Minibinder variants against an actinomycete thioesterase-like protein

The binder covers a surface formed mainly by a β-strand and a neighbouring helix of the fluoroacetyl-CoA-specific thioesterase-like domain-containing protein from Actinomycetes. All structures and outcomes described here are computed, and none comes from an experiment.

The target sequence, which may be one domain of the protein: MELPAGLTARVELTVTDADTAQTLGSGDVPVLGTPRVLALAEAATVLATTSRLPSGATTVGTSIQLTHLRPTPIGGTVVAVARLSTVDGKRLRFDVSVRDGEIEVATGTVERVLVDRHRFVTAALGESSAAEPA

The starting minibinder, 71 residues long: NLSDDEVDDYVLEAIVRAGGQRIKFITDFPGTRREARALGRRIGRSILQSQPPGAEVRVELNIILASEVAQ

The two are predicted to dock like this:
């Protein structure tokens, strides 16, 4: 199996003004914004499979569930960890956790789909009449 | 030589500075140093490709034996 369950990766962020809820438009507070936490968790899922993807393949996100449990101030450091838990054909499910040291900041799951990159991008961009009626 | 092609446990770190952000990508990599280096280059290219136009981006890649990280 090219993508065995248990594949893992980590992404660490030191929080700056660019990462805050107020800067991201997701609130008015100067602490790590939930959208950045989601992006960090998803980046960890991408990294977890990068070395094992077939030539020409990529993964695309289809579902994210995340609970953001604690605020992190500017200057704080968080680590997102992703673990590939289930592979069902082309569908990949990851467990994700975000921590500040030993304290859990966020937890959730991410689903991604293995696709041919060129075909996916071409379909998304190349059809001017893609808005066909159902 | 054989050292680049001997299987071991590595930790790959990619440190990205972009638009005032500082992000560290860390992955355990059981394999050869040659393969770890190739992965590091792919991570770097992927990060650069994912940045908005005009973003200043710096990427530093470190490949470390996992046994040497346990200090």
């Amino acid at each position: 199996m090219e993508l065995p369950a248990g594949l893992t990766a980590r992404v660490e962020l030191t929080v700056t003004d660019a990462d805050t809820a107020q800067t991201l438009g997701s609130g008015d507070v100067p602490v790590l914004g939930t959208p950045r936490v989601l992006a960090l968790a998803e980046a960890a899922t991408v990294l977890a499979t990068t070395s094992r993807l077939p030539s020409g393949a990529t993964t695309v996100g289809t579902s994210i569930q995340l609970t953001h449990l604690r605020p992190t101030p500017i200057g704080g450091t968080v680590v997102a960890v992703a673990r590939l838990s289930t592979v069902d054909g082309k569908r990949l499910r990851f467990d994700v956790s975000v921590r500040d040291g030993e304290i859990e900041v966020a937890t959730g799951t991410v689903e991604r789909v293995l696709v041919d990159r060129h075909r996916f991008v071409t379909a998304a961009l190349g059809e001017s009449s893609a808005a066909e009626p159902a | 030589n054989l050292s680049d092609d001997e299987v071991d446990d590595y930790v790959l770190e990619a440190i990205v500075r972009a638009g005032g952000q500082r992000i560290k990508f860390i992955t355990d990599f059981p394999g050869t140093r040659r393969e770890a280096r190739a992965l590091g280059r792919r991570i770097g290219r992927s990060i650069l490709q994912s940045q908005p136009p005009g973003a200043e981006v710096r990427v530093e890649l470190n490949i470390i034996l996992a046994s040497e990280v346990a200090q």

The binder's second strand pairs with the target strand, K24 and I26 making backbone hydrogen bonds to target E12 and R10. Binder F25, T27 and I43 gather around L47 on the target helix. Every mutation is in the binder, and each mutant is compared with the parent sequence, meaning the best design up to that point.

The triple mutant K24E, F25E, I26N, all in the second strand, is far less likely to bind, by the model. In the parent, K24 forms a salt bridge with target E12, F25 lies against target V11 and L47, and I26 rests on target R10. The mutant cannot be placed reliably. Charge repulsion and lost hydrophobic contact are plausible causes, but their shares cannot be separated.

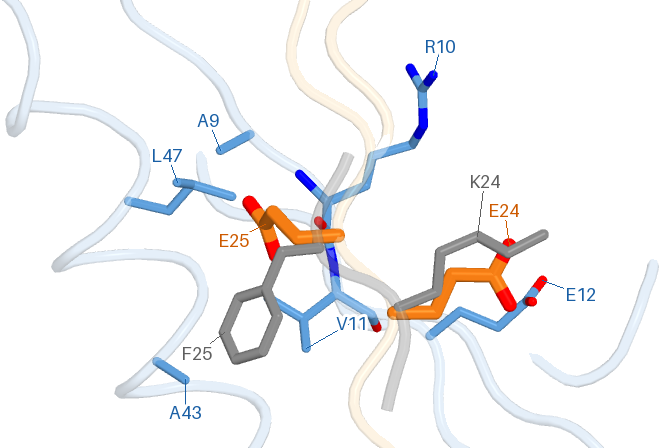
F25E and K24E laid onto the parent's pose, with old side chains gray, new ones orange, and target residues including V11, E12 and L47 blue. In every panel, a dashed line is a polar contact in that particular model; the description keeps to bonds found in a majority of the models.

Q49R, in the binder's helix, makes binding more likely in the model. The glutamine has no steady partner, whereas the arginine lies against target R117. Like charges would ordinarily repel, but guanidinium groups can stack, which may explain the gain. Q49R is carried forward.

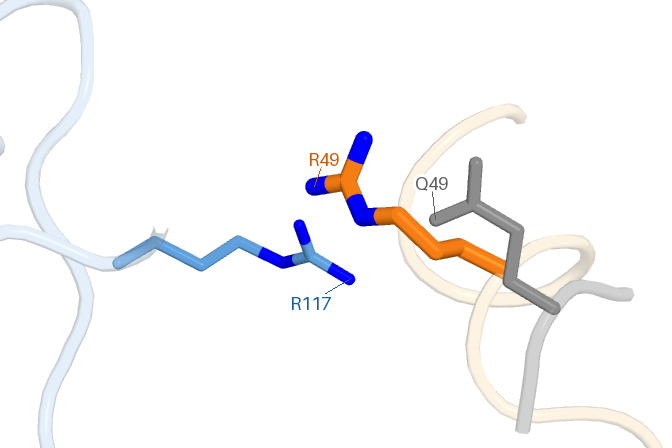
Q49R with target R117.

With I26W in the second strand, the model finds binding less likely. Tryptophan keeps the backbone bond to target R10 and extends its contacts to target E12 and V79, while binder K24 and T27 also gain contacts. These additions do not explain the decline, and isoleucine stays.

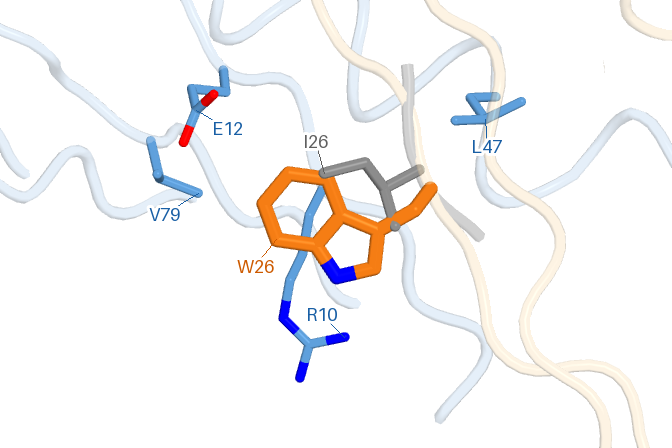
I26W with target R10, E12, L47 and V79.

The helix mutant S46Q is more likely to bind, by the model. Serine makes no lasting contact, but glutamine hydrogen-bonds to target T50, presumably because its longer side chain spans the gap between the helices. It joins Q49R in the parent sequence.

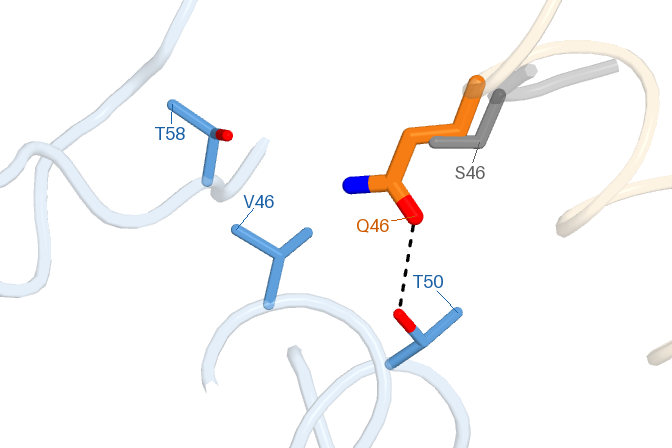
S46Q with target V46, T50 and T58.

F25V, in the second strand, leaves the design far less likely to bind, according to the model. Phenylalanine covers target V11 and L47, and with valine no dependable binding arrangement emerges. Valine is hydrophobic and suits a strand, so the missing quality is probably the ring's size and reach.

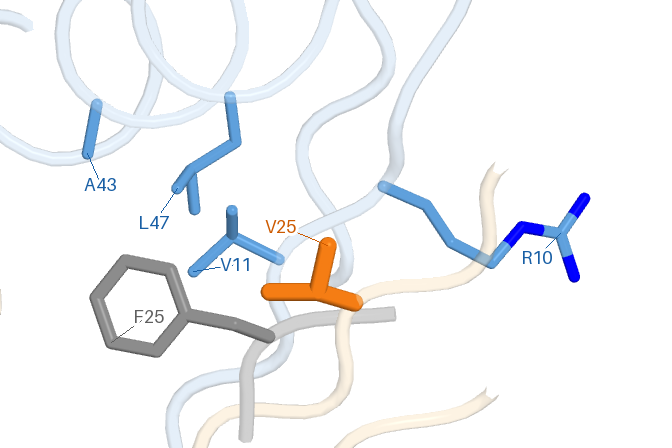
F25V with target R10, V11, A43 and L47.

Combining G20Y in a loop, I26D in the second strand and R42S in the helix makes predicted binding far less likely. In the parent, the G20 backbone bonds to target T16, I26 leans on target R10, and R42 now contacts target T50 and bonds to its backbone. The model cannot settle on a complex for the mutant, and no single mutation can be assigned the blame.

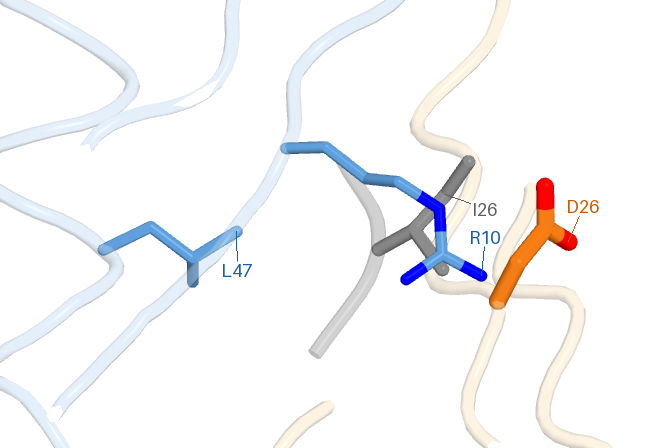
I26D laid onto the parent's pose, with target R10 and L47.

The second-strand mutant I23V is about as likely to bind as the parent, by the model. Isoleucine only grazes target V11, E12, L13 and L40, and valine grazes all but L40. The deleted methyl group seems to contribute little, and the parent is kept.

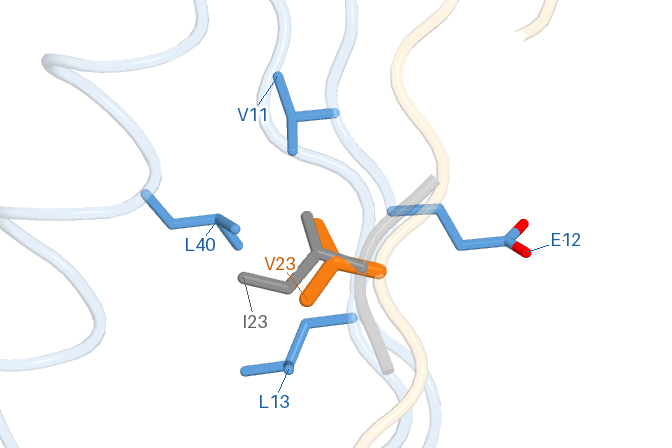
I23V with target V11, E12, L13 and L40.

For Y10L, in the binder's first strand, the model makes binding far less likely. Neither residue holds a contact with the target, so the interface offers no explanation. The tyrosine may instead support the binder's own fold.

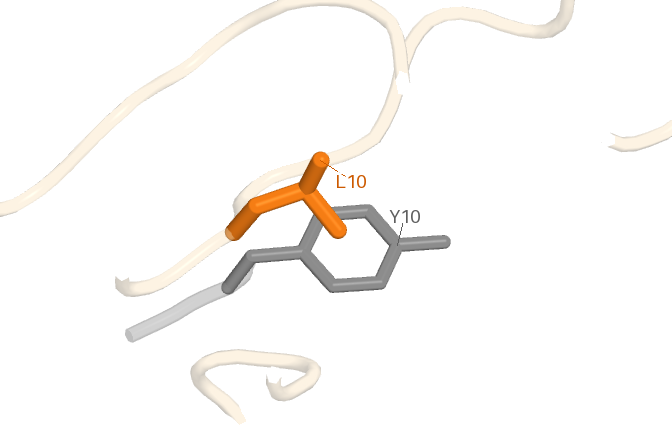
Y10L in the binder, with no target residue near enough to draw.

I43Q, in the helix, gives a mutant that the model considers less likely to bind. Glutamine still meets target L47, as isoleucine does, but binder R42 no longer rests against target T50. A polar amide is probably a poorer neighbour for leucine than a branched hydrocarbon is.

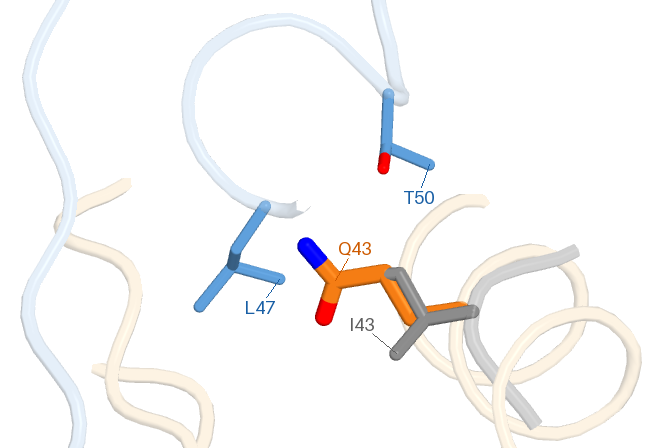
I43Q with target L47 and T50.

Binding becomes more likely, by the model, with T27L in the second strand. Both residues contact target L47, but leucine offers a larger, wholly nonpolar side chain that plausibly fits it better. Further along the strand, binder R22 gains a backbone hydrogen bond with target T14, extending the pairing. T27L enters the parent sequence.

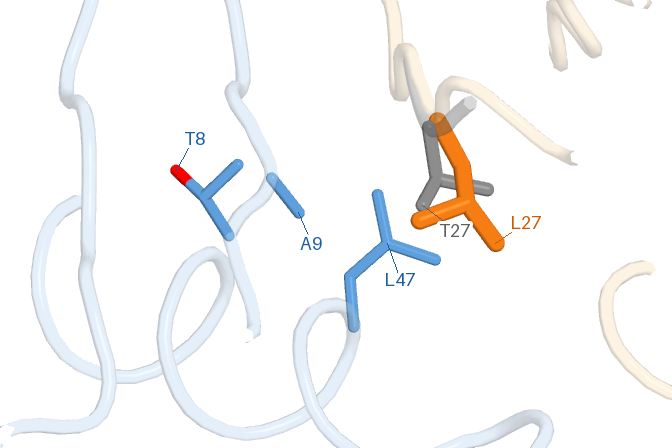
T27L with target T8, A9 and L47.

Q21Y, at the start of that strand, is predicted to be less likely to bind. Glutamine's hydrogen bond to target D19 gives way to a glancing contact with target T16 and D19. Binder R22 loses its pairing with target T14, and binder R42 trades packing against target T50 for a bond to the backbone of target S51. The ring may unsettle this end of the strand.

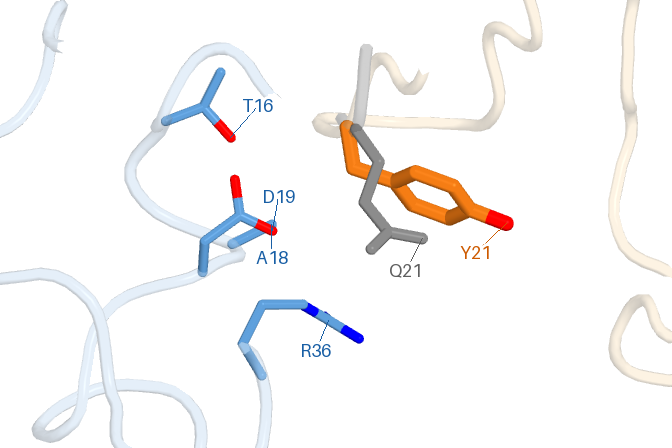
Q21Y with target T16, A18, D19 and R36.

The loop mutation Q51M leaves the modelled likelihood of binding essentially unchanged and is not kept. Neither side chain engages the target steadily. The bond from binder Q21 to target D19 disappears here too, suggesting that its loss alone does not account for the Q21Y result.

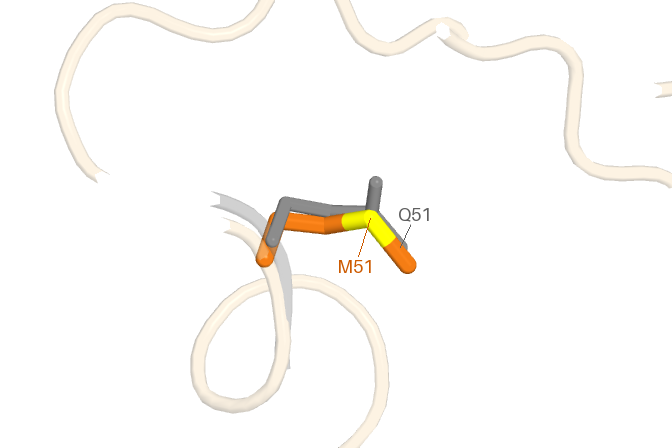
Q51M in the binder, with no target residue close enough to show.

I23V, repeated on the parent that now carries L27, is again about equally likely to bind in the model. Here isoleucine sits against target L13, while valine only brushes it and its neighbours. That closer contact appears dispensable, though the parent retains I23.

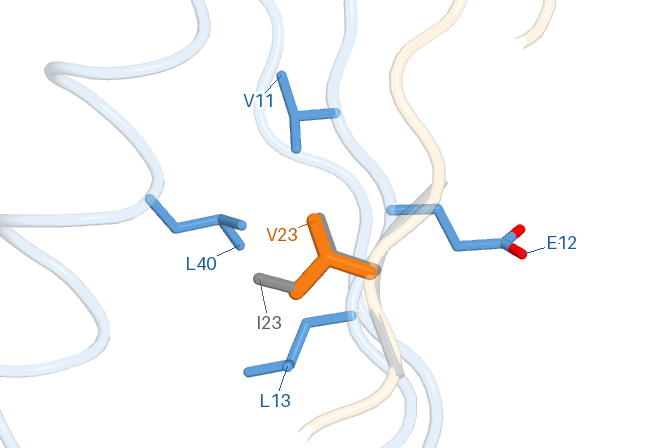
I23V among target V11, E12, L13 and L40.

On its own, the loop mutation G20Y makes the design far less likely to bind, by the model. Glycine's backbone hydrogen bond to target T16 is lost, and tyrosine merely skims that residue. The loop may need a conformation available to glycine, or may lack room for a ring. This mutation could have sufficed to sink the earlier triple mutant containing it, although that does not clear I26D or R42S.

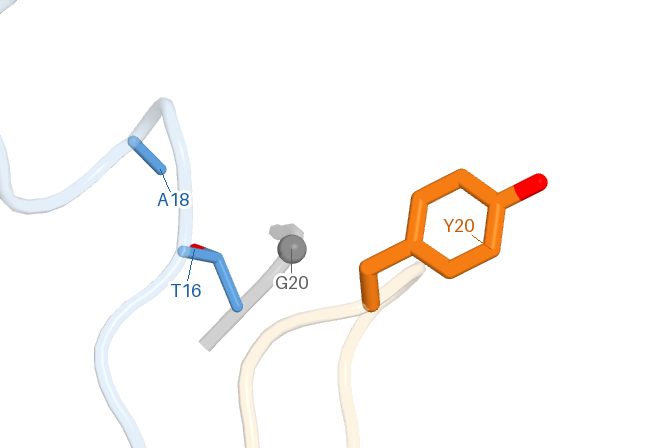
G20Y with target T16 and A18.

The model judges the helix mutant L39F far less likely to bind. Leucine sits against target S51, whereas phenylalanine contacts target L47 and T50, and binder R42 loses both its hydrogen bond and its packing at T50. The larger side chain appears to crowd the arginine away.

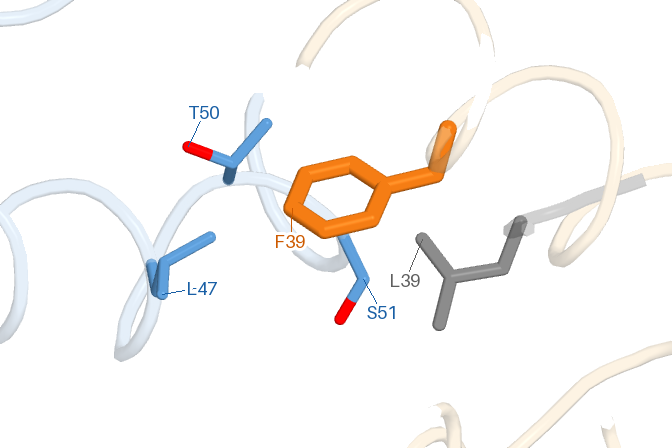
L39F with target L47, T50 and S51.

Together, R22F in the second strand, L39A in the helix and V59L in the third strand make binding more likely, by the model. F22 keeps the backbone bond to target T14 and adds side-chain contact with it. A39 hardly reaches target S51, and binder position 59 remains without a steady target contact. Binder Q46 settles against target V46 and T50, while Q21 loses its bond to target D19. The new ring may help, or alanine may let the helices fit more closely, but no mutation is tested alone. All three are carried forward.

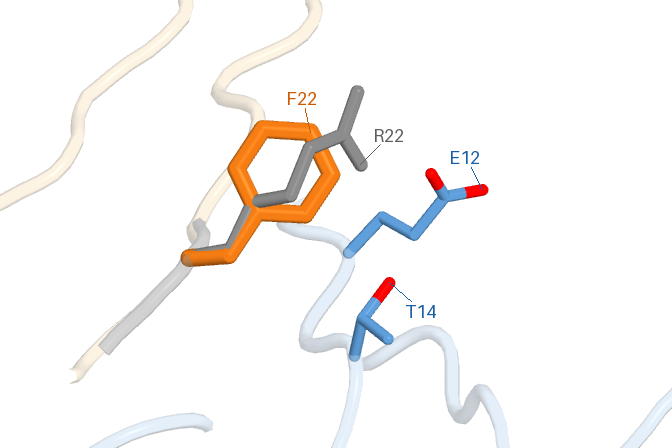
R22F with target E12 and T14.

F29H, at the far end of the second strand, is less likely to bind in the model's estimate. Both rings make only marginal contact with target S51, and binder Q21 regains its bond to target D19. The contacts leave the decline unexplained, and F29 stays.

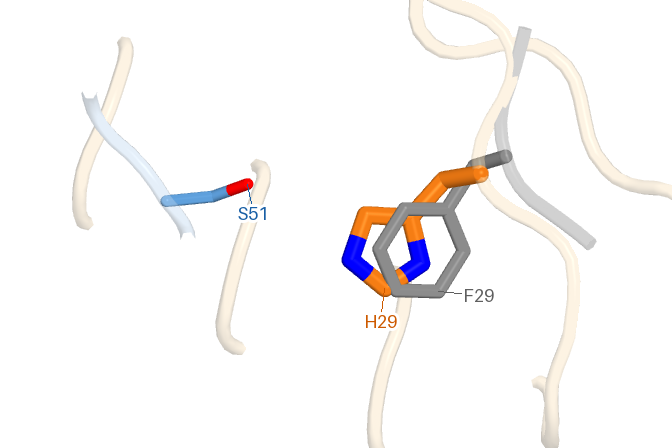
F29H with target S51.

The best design overall carries R22F, T27L, L39A, S46Q, Q49R and V59L. By the model, it is far more likely to bind than the start, and its interface is predicted with confidence.

Its sequence: NLSDDEVDDYVLEAIVRAGGQFIKFILDFPGTRREARAAGRRIGRQILRSQPPGAEVRLELNIILASEVAQ

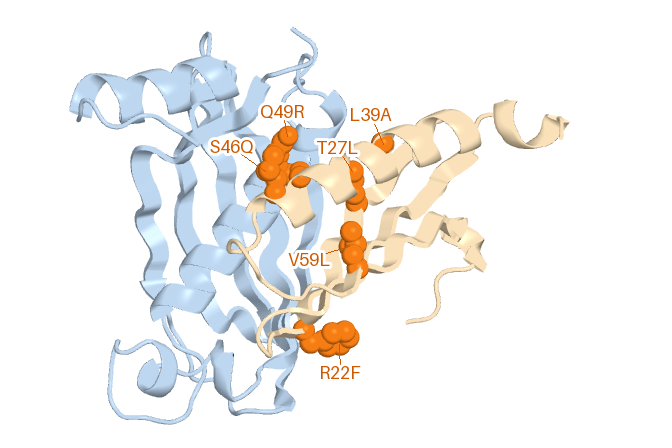
The whole final complex, with the target pale blue, the binder pale orange and side chains that differ from the start as orange spheres.

The predictions favor a binder that pairs a strand with this target, the backbones of F22, K24 and I26 meeting target T14, E12 and R10, with glycine at binder position 20 beside target T16. Complementary charges line that strand, as binder K24 and D28 form salt bridges with target E12 and R10. Around target L47, the preferred binder side chains are hydrophobic: phenylalanine at 25, leucine at 27 and isoleucine at 43. Along the binder's helix, long polar side chains complete the interface, with R42 bonding to the backbone of target T50 and L53, Q46 lying against target V46 and T50, and R49 beside target R117.

The predictions argue against shrinking binder position 25, making 43 polar, or placing bulky aromatics at 20, 21, 26 or 39, even where they add contacts. They also favor keeping binder Y10 and F29, although these make little or no contact with the target.